Side-chain edits in a nanobody against a putative Se/S carrier protein

The target was a putative Se/S carrier protein-like domain-containing protein from Oscillospiraceae.

Target sequence: MNDAYLMISFENTHSAIQTERLLEPHFKVATMPTLRTVTQSCGISLRLAAEDYELARKMVAESGLSPEMYAIYLVDSNKNVLELSK

Starting nanobody, numbered sequentially along the chain: QVQLVESGGGLVQPGGSLRLSCAASGFTSPIQAMAWFRQAPGKEREGVSWLFTSGGSATYVDSVKDRFTISRHNANNTVYLQMNMLKPEDTAIYYCAAYVRDPSSPRGVSTGYWGQGTQVTVSS

The predicted pose of the binder on its target:
């Protein structure tokens, strides 16, 4: 299976946990170690299916979390990382 | 210089099809992925589809899944977006993007370059 996935990284663990609680009722959300290709973030990221991007992005943006506190990435099976718009 | 040139936009009736093209030139680093974004009137630019050049994996947002297909020509840096079963809500300026490794970042996070866009209008 060659499917890409979303990784949402955070500046701190509190933001990651709060965002997990926000998204968990609506999506399959898993925690994952933040990929080493992403710097200046905490070591915990959220993984979602790539097709959840538009809805998950909207929910996080509307949650009041500062844009500076997180980033959204698309990750392929070879660990190539693309930063996506928030 | 780096250049992305979109083409293939136009006016089409609902249910119709269009094929967009994006030719990339002037890149000195390998392109890691190519993508399509769109911006509807009064809305923010949104991602539509991504194609990783290694492995050829494609990703789509839900609103276009099963209607749009992203592909590339093996012989050049040209990416296509085949758009079928077009709806009025697909009306937007469609932008091509190319992602390359940032030479100032050894971490592998790619940066994006953008074209000027091509208009797609779906109207009866």

All structures and binding effects described here were predicted by computation, and none is an experimental finding.

The first mutant changed serine 110 to phenylalanine in the binder's CDR3, where the serine made a backbone-to-backbone hydrogen bond with target Val81. In the model, this edit appeared to impair binding. The mutant had no reliable pose, but a bulky ring may have been hard to fit where the backbones met.

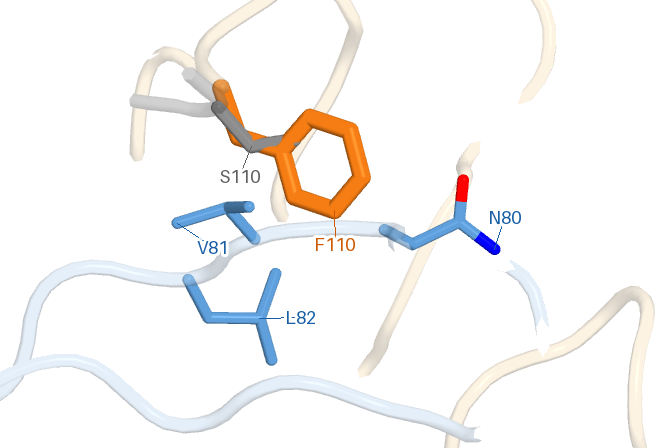
Serine 110 to phenylalanine, overlaid on the parent's pose near target Asn80, Val81 and Leu82, with the old side chain gray, the new one orange and target residues blue. These views use one predicted model apiece and draw its polar contacts as dashes; the text goes by what most predictions agree on, which may be fewer bonds.

Serine 57 to histidine altered a CDR2 residue that only grazed target Asp76. Predicted binding went down. No dependable complex emerged, and the serine's faint contact did little to explain the loss.

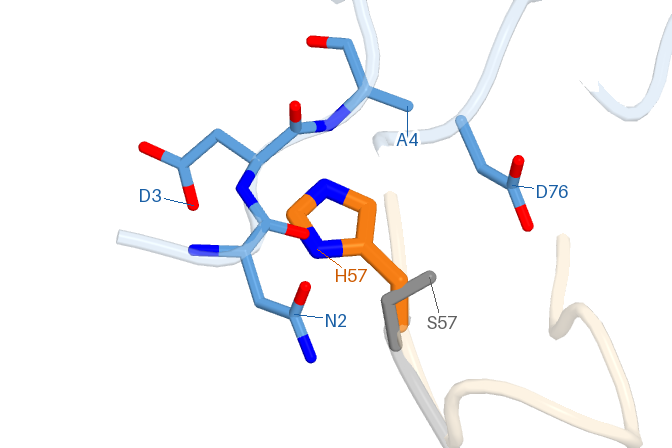
Serine 57 to histidine, overlaid on the parent's pose near target Ala4 and Asp76.

Tyrosine 99 to histidine replaced a CDR3 ring that rested against target Leu82. Next to the parent, this mutant was predicted to bind worse. Its placement was uncertain, but a smaller, more polar ring was plausibly a poorer partner for leucine.

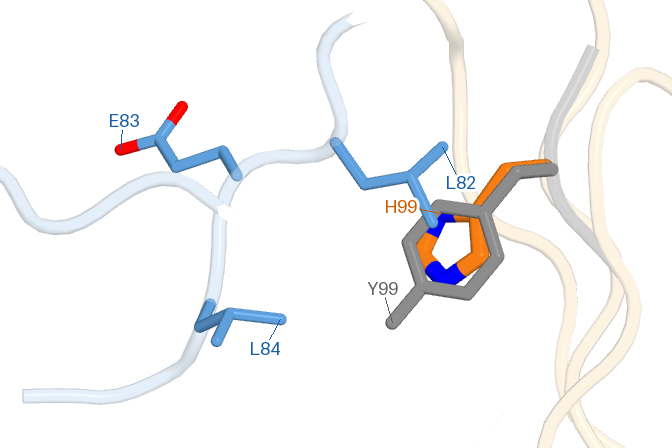
Tyrosine 99 to histidine, overlaid on the parent's pose near target Leu82 and Leu84.

In CDR2, phenylalanine 52 to leucine changed a side chain that lay across target Leu74, Asp76, Asn80 and Leu82. Computed binding was greatly diminished, and the mutant found no convincing pose. Leucine kept the hydrophobic character, so the breadth and flatness of the ring probably mattered on these target strands.

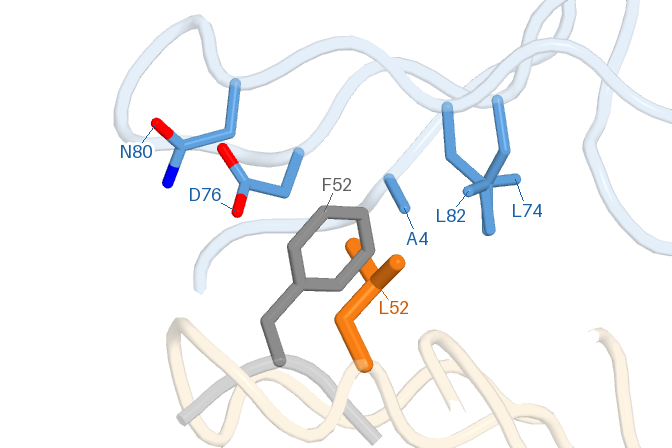
Phenylalanine 52 to leucine, with target Leu74, Asp76, Asn80 and Leu82.

Phenylalanine 52 to threonine put a small, polar residue in place of the same ring. The modeled edit appeared to weaken binding, though less severely than leucine. The pose was again unresolved. Threonine presumably could not cover the target leucines, but why it cost less was unclear.

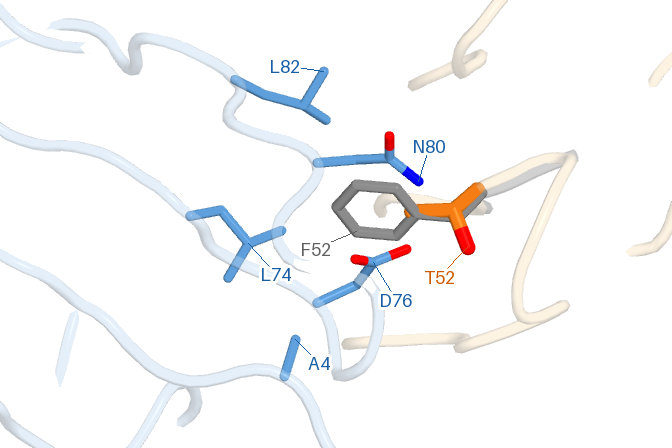
Phenylalanine 52 to threonine, overlaid on the parent's pose near target Leu74, Asp76, Asn80 and Leu82.

Valine 109 to serine removed a CDR3 side chain that leaned on target Tyr73. Predicted binding stayed about where it was. The serine hydrogen-bonded to target Glu83. Elsewhere, the backbone of binder Gly47 bonded to target Glu54, binder Val61 lost touch with that glutamate, and binder Phe52 reached target Val81. Gains and losses may have balanced, and the starting design remained the parent.

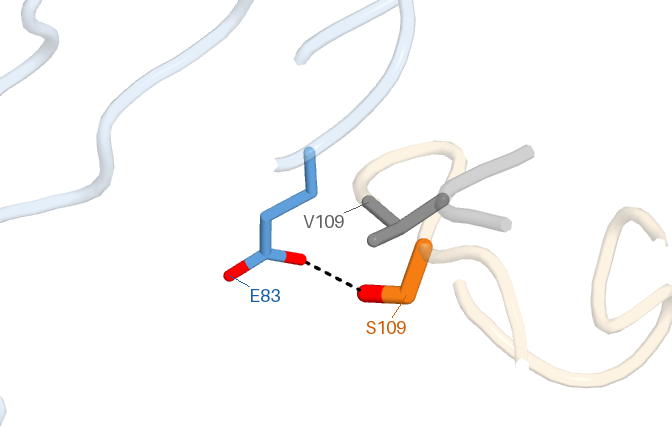
Valine 109 to serine beside target Glu83, with the parent overlaid on the mutant's pose.

Tyrosine 99 to valine exchanged the ring beside target Leu82 for a short, branched group. Compared with the parent, the mutant was predicted to bind far worse. It could not be placed with confidence, and hydrophobicity alone seemed insufficient at this position.

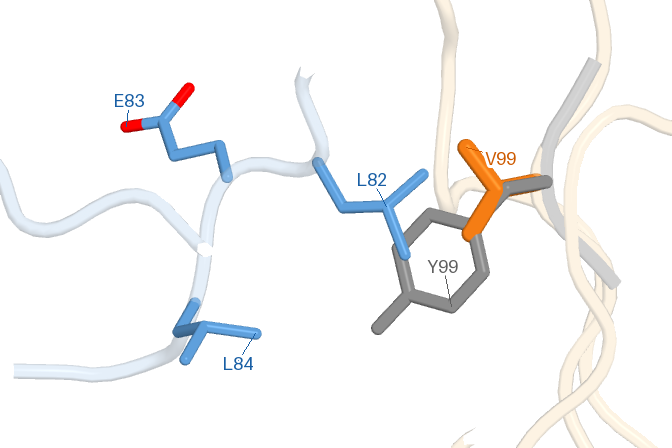
Tyrosine 99 to valine, overlaid on the parent's pose near target Leu82 and Leu84.

Valine 109 to tyrosine enlarged the residue that contacted target Tyr73. Computed binding was essentially preserved. The new ring merely brushed target Glu83. Since serine and tyrosine were both tolerated, the position probably had room to spare and depended little on its side chain. The parent kept valine.

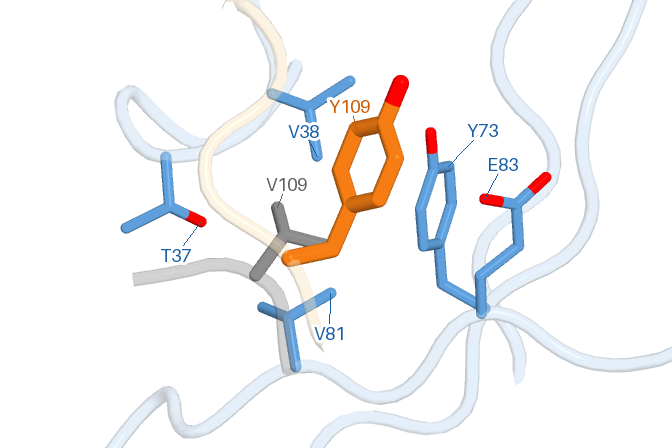
Valine 109 to tyrosine, with target Tyr73, Val81 and Glu83.

Threonine 59 to valine swapped a hydroxyl for a methyl group on a CDR2 residue lying against target Leu74. In the model, the edit appeared to enhance binding greatly. Valine kept the same contact with nearly the same shape. The likely benefit was chemical, because burying a hydroxyl against leucine costs hydrogen bonds to water, whereas burying a methyl is favorable. This mutant became the parent.

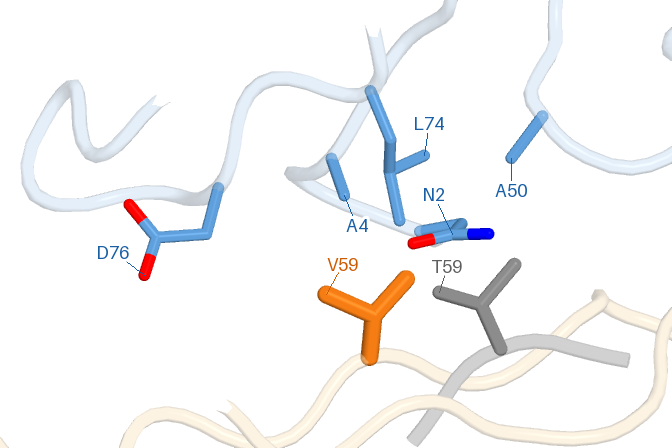
Threonine 59 to valine, with target Ala4, Ala50 and Leu74.

Valine 59 to tyrosine then placed a much larger residue at that contact with target Leu74. Predicted binding fell sharply. The tyrosine touched target Asn2 and Ala50 as well as Leu74, and the backbone of binder Pro106 gained a hydrogen bond to target Thr39. The added contacts did not make a better interface, perhaps because the site suited a compact nonpolar group. Valine was retained.

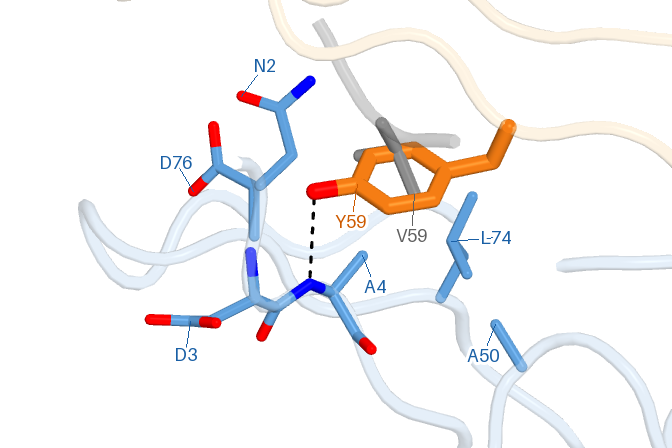
Valine 59 to tyrosine, with target Asn2, Ala50 and Leu74.

Arginine 107 to glutamine removed a positive charge from CDR3. The arginine had touched target Thr37 and Thr39 in the starting design, but had no stable contact in the current parent. Against that parent, the mutant was predicted to bind better. Glutamine only skimmed target Thr37, while binder Val109 gained contact with target Glu83. Shedding a long, unengaged side chain may have let the loop settle. This mutant, carrying Val59 and Gln107, became the parent.

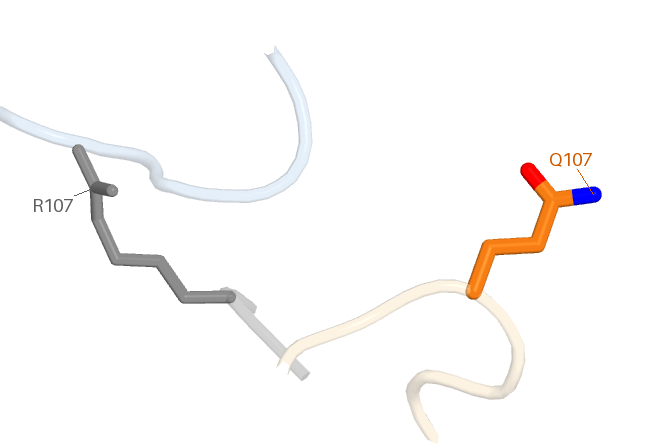
Arginine 107 to glutamine, with the parent overlaid on the mutant's pose and no target residue close enough to draw.

Threonine 111 to alanine trimmed a CDR3 residue in glancing contact with target Glu83. Computed binding was much reduced. The alanine made no lasting contact, and the binder shifted. Binder Glu44 lost its salt bridge to target Arg57, and binder Gly47 its backbone hydrogen bond to target Glu54. Binder Glu46 also moved away from Glu54, but relief of that like-charge pairing did not compensate. The threonine may have supported the loop's shape.

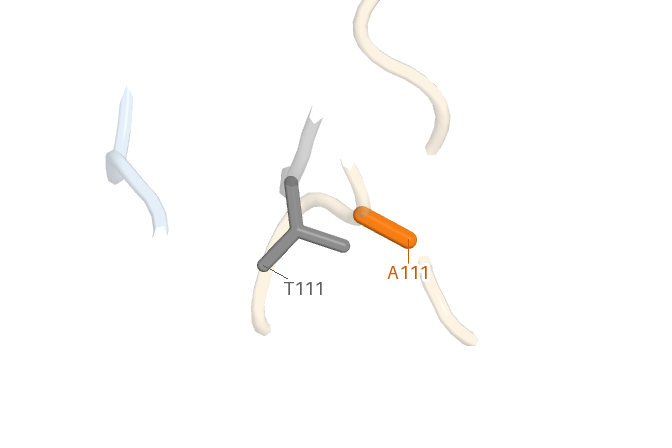
Threonine 111 to alanine, with the parent overlaid on the mutant's pose and no target residue close enough to draw.

Tyrosine 99 to isoleucine replaced a ring that now contacted both Leu82 and Leu84 of the target. The modeled edit appeared to impair binding severely, and no trustworthy pose was found. Like valine, a branched aliphatic group seemed unable to stand in for tyrosine.

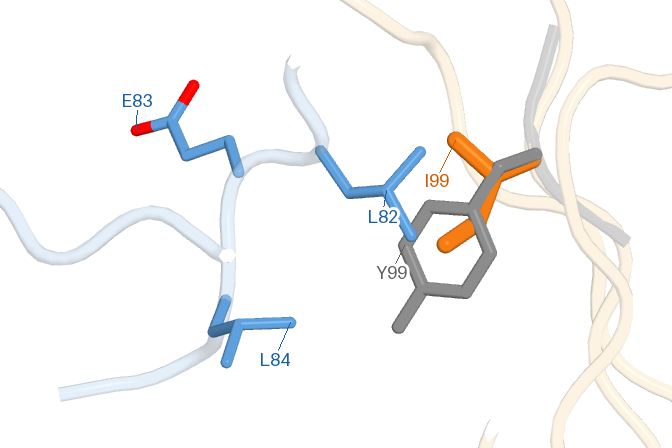
Tyrosine 99 to isoleucine, overlaid on the parent's pose near target Leu82 and Leu84.

Serine 54 to asparagine enlarged a CDR2 residue at the fringe of target Asp76, Asn78 and Asn80. Predicted binding dropped steeply. Asparagine made the same faint contacts, so these offered no explanation.

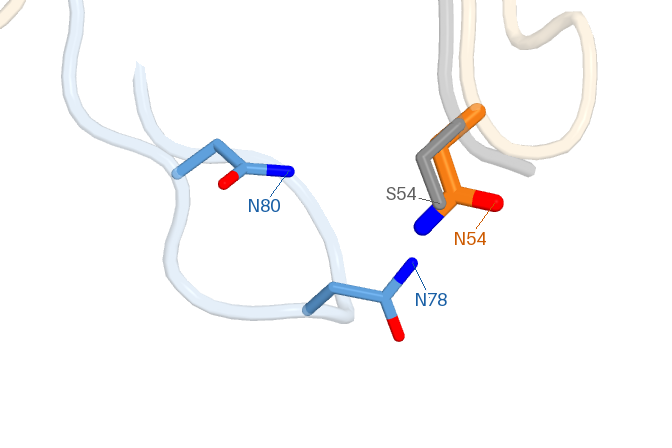
Serine 54 to asparagine, with target Asn78 and Asn80.

Serine 57 to isoleucine changed a CDR2 residue that had no consistent target contact in this parent. Beside the parent, the mutant was expected to bind far worse. Isoleucine reached target Ala4, but the bond from binder Gly47 to target Glu54 and the salt bridge from binder Lys65 to target Glu51 were lost. The like-charge approach of binder Asp62 to target Asp52 also disappeared. Taken with the histidine mutant, this suggested that bulk here disturbed the seating of the binder.

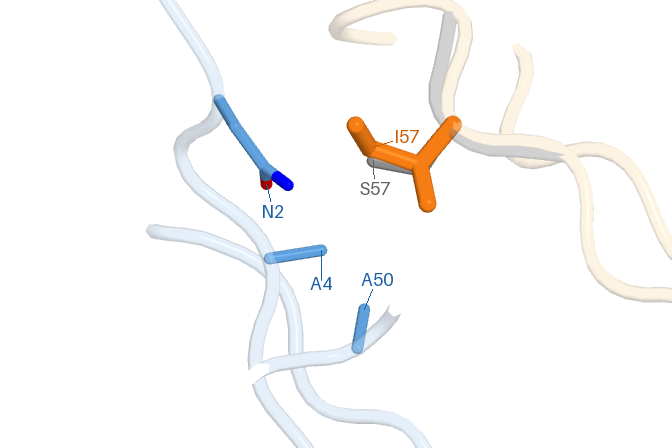
Serine 57 to isoleucine near target Asn2, Ala4 and Ala50, with the parent overlaid on the mutant's pose.

Phenylalanine 52 to alanine deleted the ring spanning target Leu74, Asp76, Asn80 and Leu82. Computed binding was greatly diminished, with no well-defined complex. As with leucine and threonine, loss of the broad aromatic face was the likely cause.

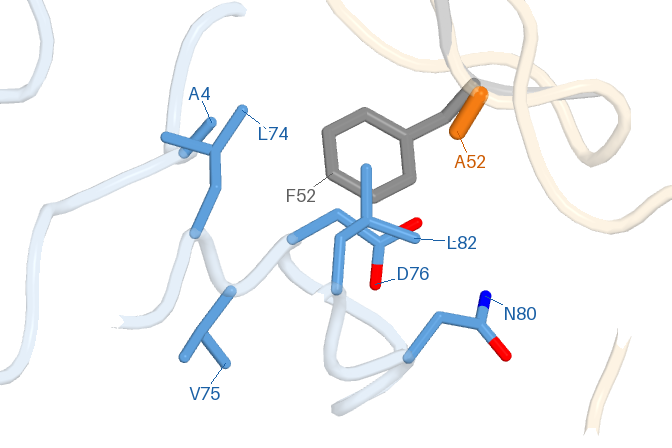
Phenylalanine 52 to alanine, overlaid on the parent's pose near target Leu74, Asp76, Asn80 and Leu82.

Glycine 55 to glutamine added a side chain to CDR2 where the binder just reached target Asn78. In the model, the edit left binding about unchanged. Glutamine lay against Asn78 and hydrogen-bonded to it and to target Ser77. Such bonds at an exposed loop may have done little more than replace bonds to water. The parent kept glycine.

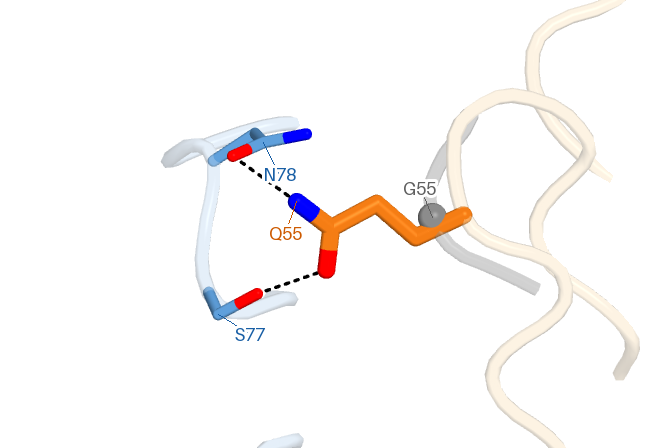
Glycine 55 to glutamine, with target Ser77 and Asn78.

Serine 110 to glycine stripped the side chain from a residue whose backbone now hydrogen-bonded to those of target Val81 and Glu83. Predicted binding went down a long way. The bonds vanished, leaving a slight touch on Glu83, and the binder changed position. Binder Glu44 traded target Arg57 for Lys58, and binder Glu46 and Gly47 left target Glu54. Binder Ser57 gained a hydrogen bond to target Asp76, and binder Val59 met target Ala4. Glycine's flexibility probably loosened the strand pairing, which phenylalanine may instead have crowded.

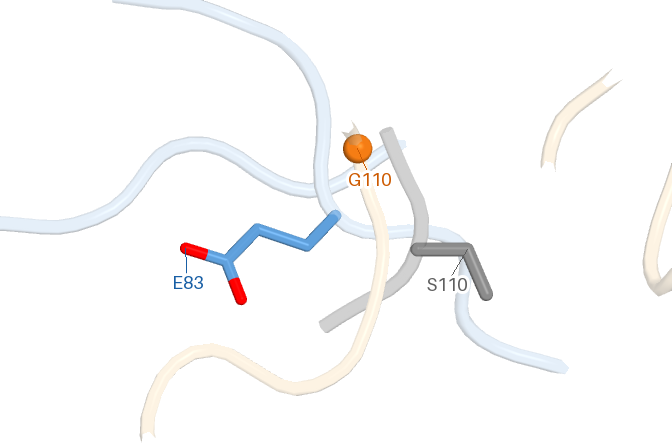
Serine 110 to glycine beside target Glu83, with the parent overlaid on the mutant's pose.

Tyrosine 99 to phenylalanine removed only the hydroxyl from the ring touching target Leu82 and Leu84. Relative to the parent, the mutant was predicted to bind far worse. The ring kept Leu82 but lost Leu84. Also gone were the hydrogen bonds from binder Arg101 to target Asn80, binder Ser110 to target Glu83, and binder Gly47 to target Glu54. Together, the edits at this position suggested that both ring and hydroxyl mattered. The hydroxyl had no evident bond to the target and may have helped organize CDR3.

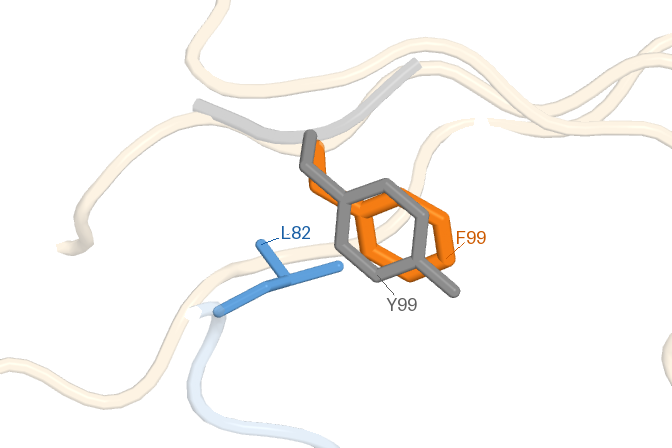
Tyrosine 99 to phenylalanine beside target Leu82, with the parent overlaid on the mutant's pose.

The best design overall carried threonine 59 to valine and arginine 107 to glutamine. It was predicted to bind far better than the starting nanobody, with moderate confidence in the modeled interface.

Final sequence: QVQLVESGGGLVQPGGSLRLSCAASGFTSPIQAMAWFRQAPGKEREGVSWLFTSGGSAVYVDSVKDRFTISRHNANNTVYLQMNMLKPEDTAIYYCAAYVRDPSSPQGVSTGYWGQGTQVTVSS

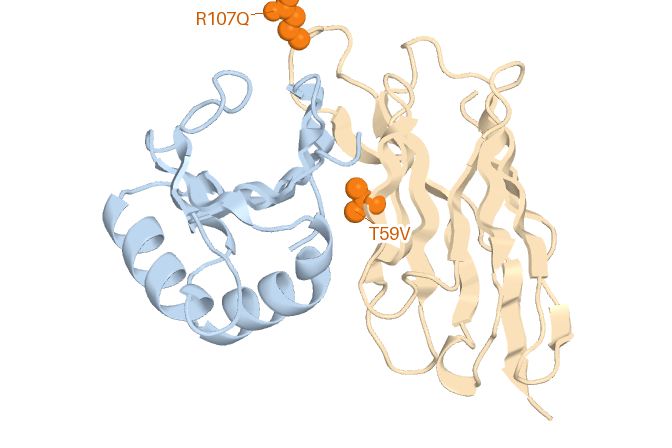
The final complex, with the target pale blue, the binder pale orange and the edited side chains, Val59 and Gln107, as orange spheres.

The predictions favored a binder that covered target Leu74, Leu82 and Leu84 with well-fitted hydrophobic groups. Binder position 52 called for phenylalanine, position 99 for tyrosine with its hydroxyl, and position 59 for compact, nonpolar valine. Binder Trp50 and Ala33 shared this surface but were never varied. Binder Ser110 paired its backbone with target Val81 and Glu83, threonine was preferred to alanine at 111, and glutamine to arginine at 107. Further polar contacts, not tested directly, joined binder Glu44, Gly47, Lys65 and Arg101 to target Arg57, Glu54, Glu51 and Asn80, respectively.

Binder positions 55 and 109 tolerated change without predicted gain. The models argued against enlarging binder Ser54, Ser57 or Val59, replacing the rings at 52 and 99, or putting a bulky or very flexible residue at 110. Above all, they favored matching the shape and polarity of the target's leucine-rich surface over adding contacts around its edge.